Scientist: The target is a putative pterin-4-alpha-carbinolamine dehydratase from Alphaproteobacteria.

Target sequence: MYKKLNLEELLTTLSGWQEVDGREAIYKKITFKDFDEAFKAMIKIAEKAQQMNHHPEWFNVYNKLEITLTTHDAGGVTSYDQELASFIDAVCN

Starting antibody Fv: VH: QVQLQQSGAELVKPGASVKISCKASGVSLTTHTINWVKQRPGKGLEWIGQILIADGDTNYNGKFKGKATLTADKSSSTAYMQLSSLSSEDSAVYFCARVLVTPYGPSMGYWGQGTSVTVSS VL: DIQMTQTTSSLSASLGDRVTISCRASQDIYYDLNWYQQKPDGTVKLLIYYTSYLVSGVPSRFSGSGSGTDYSLTISNLEQEDIATYFCQQDTGGPKTFGGGTKLEIK

Backbone model:
């Protein structure tokens, strides 16, 4: 069973993720050089998400990718969100 | 209602540095991004950069690299902007703004009162 | 960098009027456009985010629209408290950039 994390502590271990207002979720906006780079990153993230059976809420337009992570069953942010966020940081930084 | 409080007005000499603080009353800014914006009369608004207090992550407008340095103190939940090698071009009002993260992305939702910096010889 | 242009720097209107403030981007910004109000005392507020979404507490007489490179802010039934300078701002890519502002005055 997953446990909700303390957001202030979690965010110190991540890069560029911030709290969503009015919702227990974390958010990052990533701007790539172009669509090709955004799409390559999305492919890698999708593979990881599917492996974890834990999927982001995300939006892409051209070179912009906005990603929101939360664990719906827990009503908040858990170690699953932390793991996927850390992977996203590694792929996109 | 979130209210950001900035440090007071500064009157400084050319070549000096100044450090402006930004803090919220009664709420933590640690989990959100703080933006800094410059306003000179007749020049409109210019985005300087941003800092996420939780991890110290910064992003600068290239125009202000070398001029502005954004830092934060997690324990006091305070953001800072230092302006170096001041000249008359740096005389302006400087705002901090906390991001409001909406379903459609971040926006500068909560603004401080502004800090006037006057550089005079 | 994406340049934002507000070609009208000053606008005079009467109480009760409907006014429209225009904003043009140098390239497509995909609706990622915010509007800010700066009152004469210098205080700044976010009015509208992502082209057309009103911030909670903003009067419904404010509305935003646009697409591609062309965006606008409309104020219906102009009131005295709407005397301010209005700035558009994009957040699509590169540094965040603002329009030059449109100062609204009551004649």

Colleague: Nothing here is measured in a lab; structures and outcomes alike are computed.

Scientist: Numbering each chain sequentially, what does VH D55N do?

Colleague: This CDR-H2 aspartate hydrogen-bonds to the backbone of target G16. The substitution is predicted to be neutral. Asparagine bonds instead to the backbone of target L11 and L14 and touches T12, apparently an even trade.

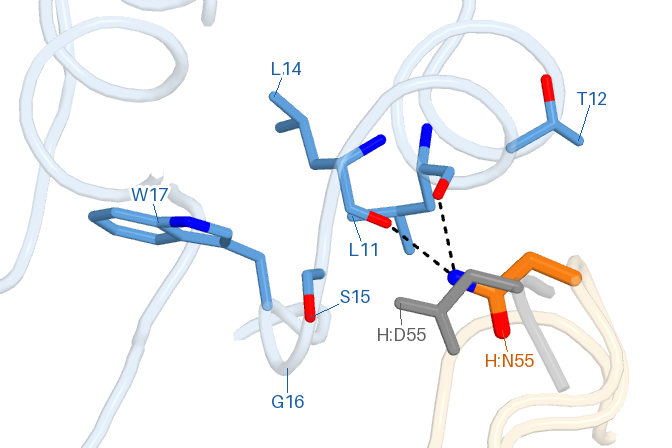
VH D55N near target L11, T12, L14 and G16, with the old side chain gray, the new one orange and target residues blue. In every panel, a dashed line is a polar contact in that particular model; a bond that most other predictions lack is treated as absent in the text.

Scientist: And VH L52Y, in the same loop?

Colleague: The leucine rests against target G16 and W17. The modelled interaction gets much weaker. No reliable pose emerges, so I can only infer that tyrosine is too bulky here.

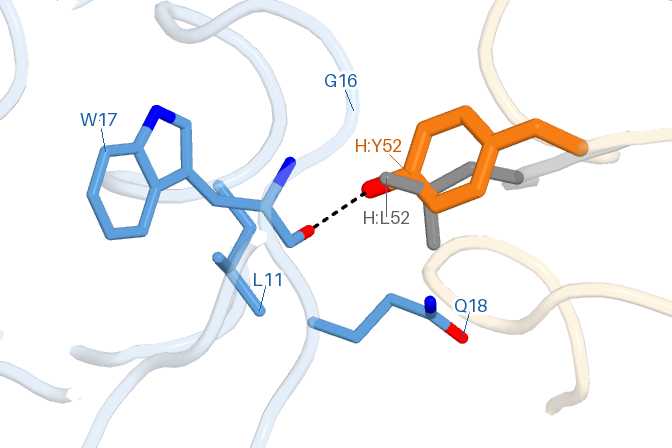
VH L52Y with target G16 and W17.

Scientist: What about VH H32T, in CDR-H1?

Colleague: The histidine lies against target E19 and D21, hydrogen-bonding to the backbone of E19 and to D21. This mutant is far less likely to bind, by the model, and cannot be placed confidently. Threonine is probably too short to bridge both partners.

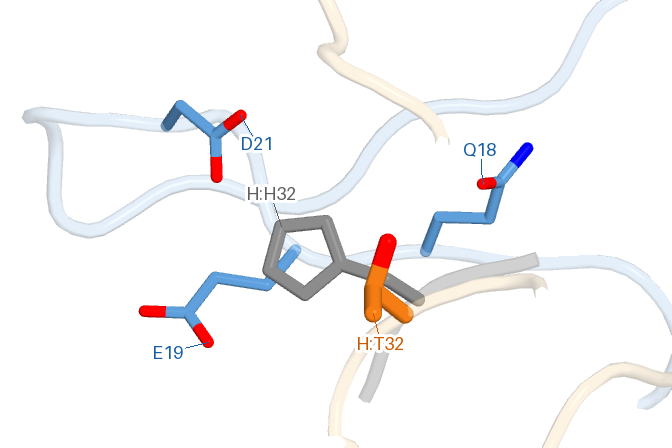
VH H32T with target E19 and D21.

Scientist: How does VL Y30R fare?

Colleague: That CDR-L1 tyrosine contacts target V61 and Y62. The substitution is predicted to be deleterious. Arginine keeps both contacts, but VH H32 loses its hydrogen bonds and VH V101 loses one to target D21. Positive charge near target K64 may unsettle the fit.

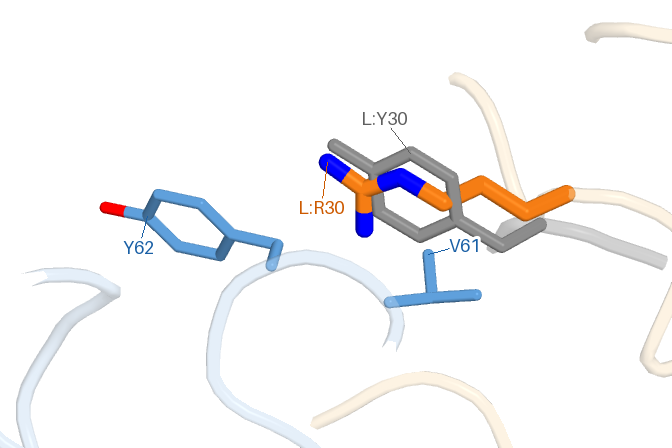
VL Y30R with target V61 and Y62.

Scientist: Suppose VH L52E and V101I come together?

Colleague: VH L52 sits on target G16 and W17. VH V101, in CDR-H3, nestles against target Q18, V20 and Y27, and its backbone bonds to D21. The pair is predicted to be strongly deleterious, with no trustworthy pose. Either a charge at a snug contact or crowding by isoleucine could be responsible.

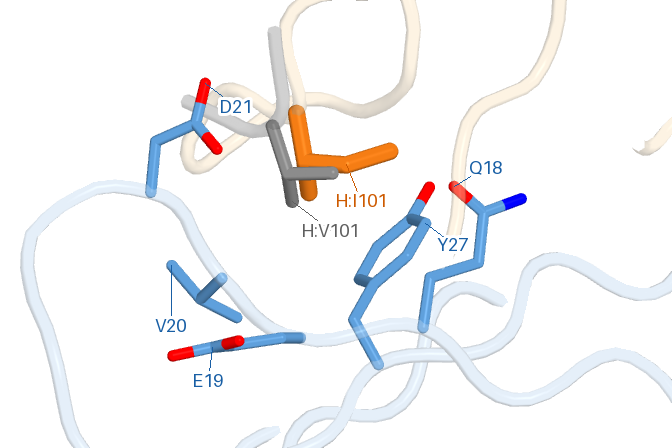
VH V101I with target Q18, V20, D21 and Y27.

Scientist: What happens with VH Y104R?

Colleague: This CDR-H3 tyrosine only grazes target E66. The modelled interaction gets stronger, and the mutant becomes the current lead. Arginine lies against target F59. Its long, positive side chain plausibly suits an aromatic ring with an acid nearby, though no salt bridge appears.

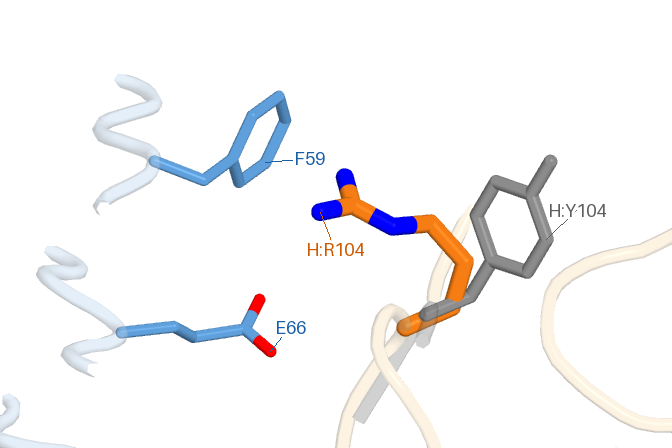
VH Y104R with target F59 and E66.

Scientist: On that background, what about VH T31D with P106V?

Colleague: VH T31 touches target E8 and L11 on a helix, and bonds to E19 through both backbone and side chain. VH P106 leans on target Y27. By the model, binding becomes far less likely. Valine retains the Y27 contact, but aspartate puts negative charge beside target E19, and VH H32 loses hold of target D21. Repulsion is plausible, though neither substitution is tested alone.

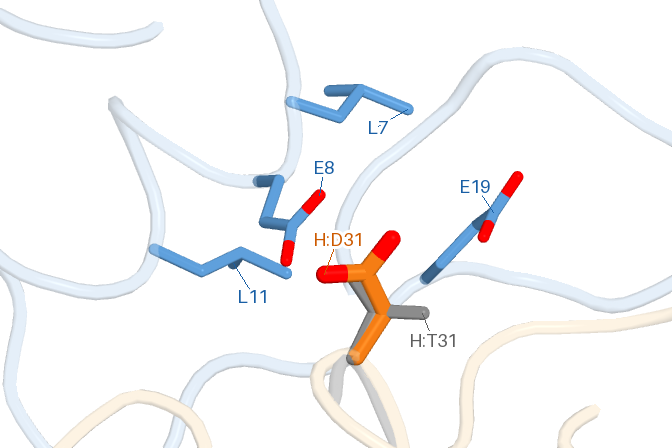
VH T31D with target E8, L11 and E19.

Scientist: And VH H32L?

Colleague: It replaces the histidine that bonds to target E19 and D21. The modelled interaction gets much weaker, with no dependable pose. Leucine's side chain cannot hydrogen-bond, so together with threonine it suggests this site needs both reach and polarity.

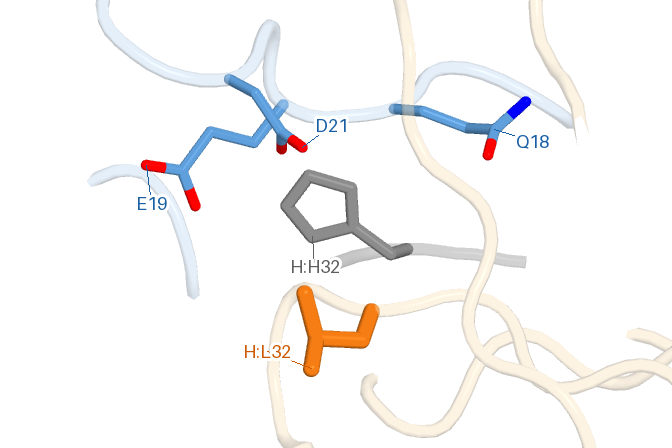
VH H32L with target E19 and D21.

Scientist: Does VH D55N behave differently on the current lead?

Colleague: The aspartate still bonds to the backbone of target G16. Again the prediction is neutral. Asparagine moves to the backbone of target L11 and L14 and touches T12, suggesting that the negative charge is dispensable.

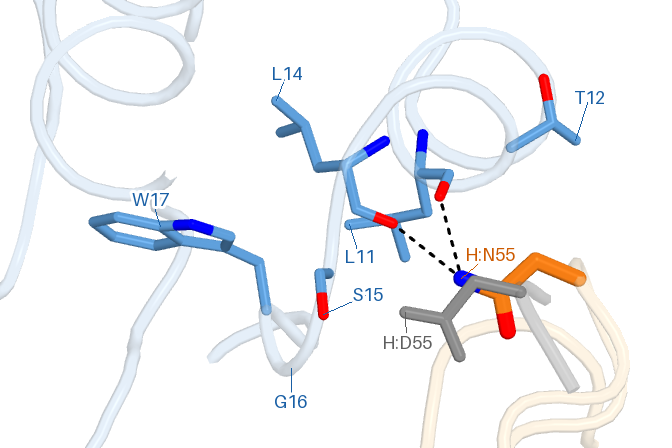
VH D55N with target L11, T12, L14 and G16.

Scientist: What about VL T92S, in CDR-L3?

Colleague: The threonine just brushes target T31. The modelled interaction is essentially unchanged. Serine only skims target T31 and K64, so the missing methyl group probably contributes little.

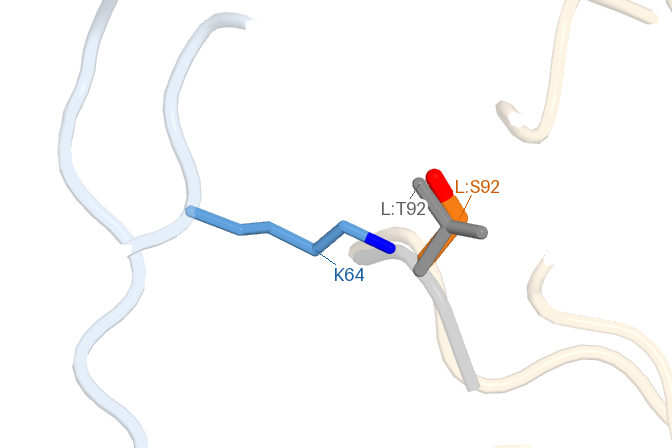
VL T92S with target K64.

Scientist: And VH T33F, in CDR-H1?

Colleague: This threonine bonds to target Q18 through both backbone and side chain. The substitution is predicted to be beneficial and is carried into the current lead. Phenylalanine keeps the backbone bond and covers target G16 and Q18, while VH L52 gives up its Q18 contact. Glycine leaves the backbone exposed, so a flat ring may gain more there than the hydroxyl provided.

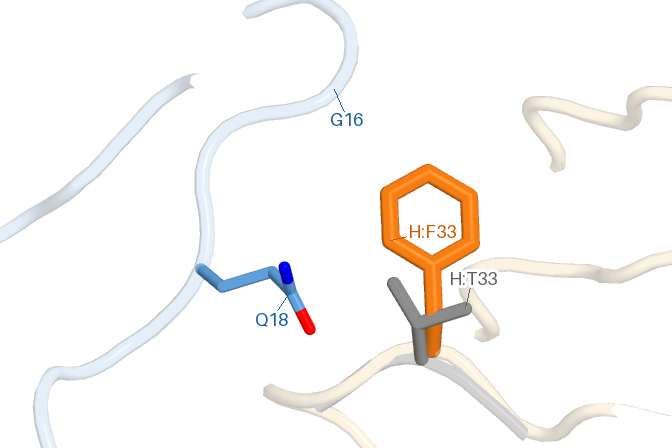
VH T33F with target G16 and Q18.

Scientist: What do VH V99N and P106A do together?

Colleague: Both are in CDR-H3, where the valine hardly reaches target Q18 and D21 and the proline rests on Y27 and K29. This mutant is more likely to bind, by the model, and becomes the current lead. Asparagine hydrogen-bonds to target Q18, alanine makes only faint contacts, and VH V101 gains contact with target E19. The new bond may help, as may a more flexible loop, but their effects cannot be separated.

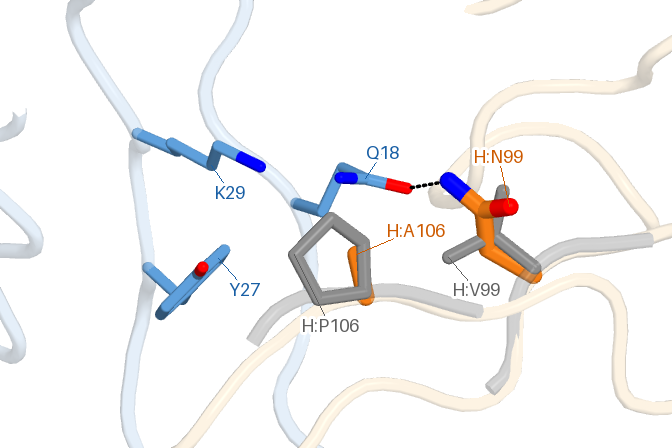
VH V99N and P106A with target Q18, Y27 and K29.

Scientist: How about VH D55F with D57W?

Colleague: VH D55 bonds to the backbone of target G16, while VH D57 lightly touches target S15 and G16. The pair is predicted to be strongly deleterious. Phenylalanine meets target T12 and tryptophan meets G16, but the hydrogen bond disappears, and VH L52 and A54 lose contact with target G16 and L11, respectively. The added bulk may displace CDR-H2, though neither substitution can be blamed alone.

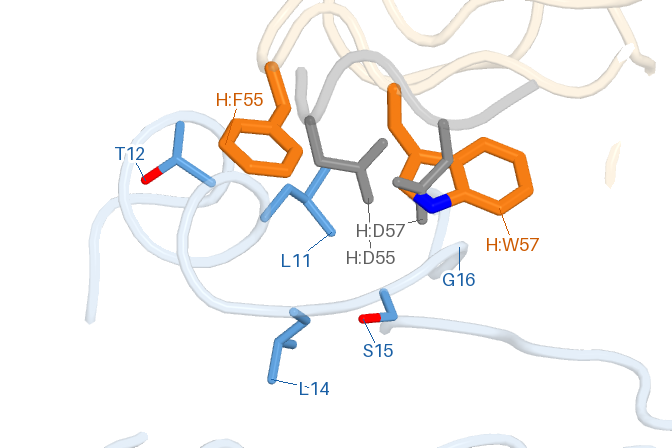
VH D55F and D57W with target L11, T12, S15 and G16.

Scientist: What does VL Y30D do?

Colleague: The tyrosine sits against target V61 and Y62. The predicted effect is neutral. Aspartate keeps only the V61 contact, while the backbone of VL I29 gains a bond to target K64. The ring seems replaceable, and an acid may suit the nearby lysine better than arginine does.

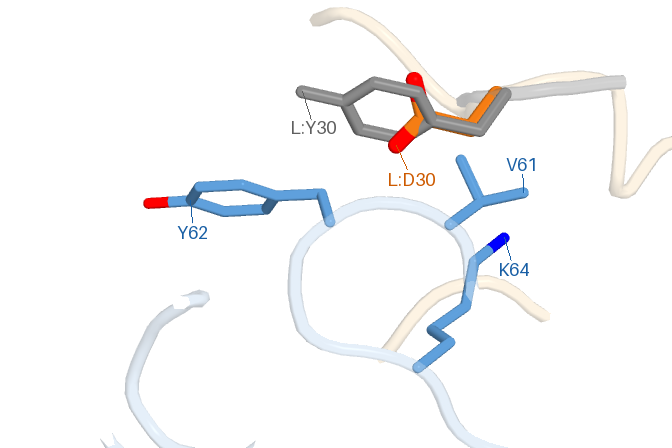
VL Y30D with target V61, Y62 and K64.

Scientist: And VH L100T with T102S?

Colleague: In CDR-H3, the leucine contacts target D21 and the threonine grazes V20 and Y27. The modelled interaction holds steady. Both smaller residues keep those contacts, so the trimmed atoms probably matter little.

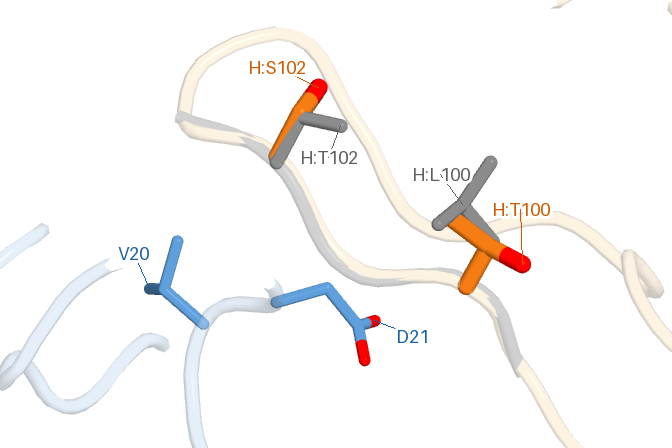
VH L100T and T102S with target V20 and D21.

Scientist: Which design comes out best overall?

Colleague: The one carrying VH T33F, V99N, Y104R and P106A, with VL unchanged. It has a confidently modelled interface and is predicted to bind far better than the start.

Final sequence: VH: QVQLQQSGAELVKPGASVKISCKASGVSLTTHFINWVKQRPGKGLEWIGQILIADGDTNYNGKFKGKATLTADKSSSTAYMQLSSLSSEDSAVYFCARNLVTPRGASMGYWGQGTSVTVSS VL: DIQMTQTTSSLSASLGDRVTISCRASQDIYYDLNWYQQKPDGTVKLLIYYTSYLVSGVPSRFSGSGSGTDYSLTISNLEQEDIATYFCQQDTGGPKTFGGGTKLEIK

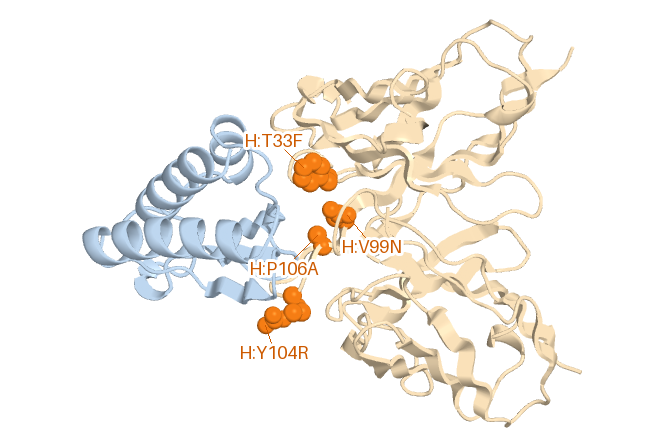
The whole final complex, with the target pale blue, the binder pale orange and side chains that differ from the start as orange spheres.

Scientist: So what does this target want from a binder?

Colleague: The predictions favor a close fit along the target loop from G16 to D21. Histidine at VH 32 and threonine at VH 31 hydrogen-bond to its acidic stretch, VH R98 forms a salt bridge with target D21, and VH V101 supplies backbone bonds and compact packing. Around target G16 and Q18, they favor phenylalanine at VH 33, leucine at VH 52 and a small polar residue at VH 55, with asparagine at VH 99 accompanied by alanine at VH 106. On the target's strands, arginine at VH 104 suits F59, while VL D32 pairs with K29 and K64, and VL D91 with K29.

They disfavor threonine or leucine at VH 32, tyrosine at VH 52 and arginine at VL 30. On evidence from paired substitutions only, they also warn against acids at VH 31 or 52 and large aromatics at VH 55 and 57.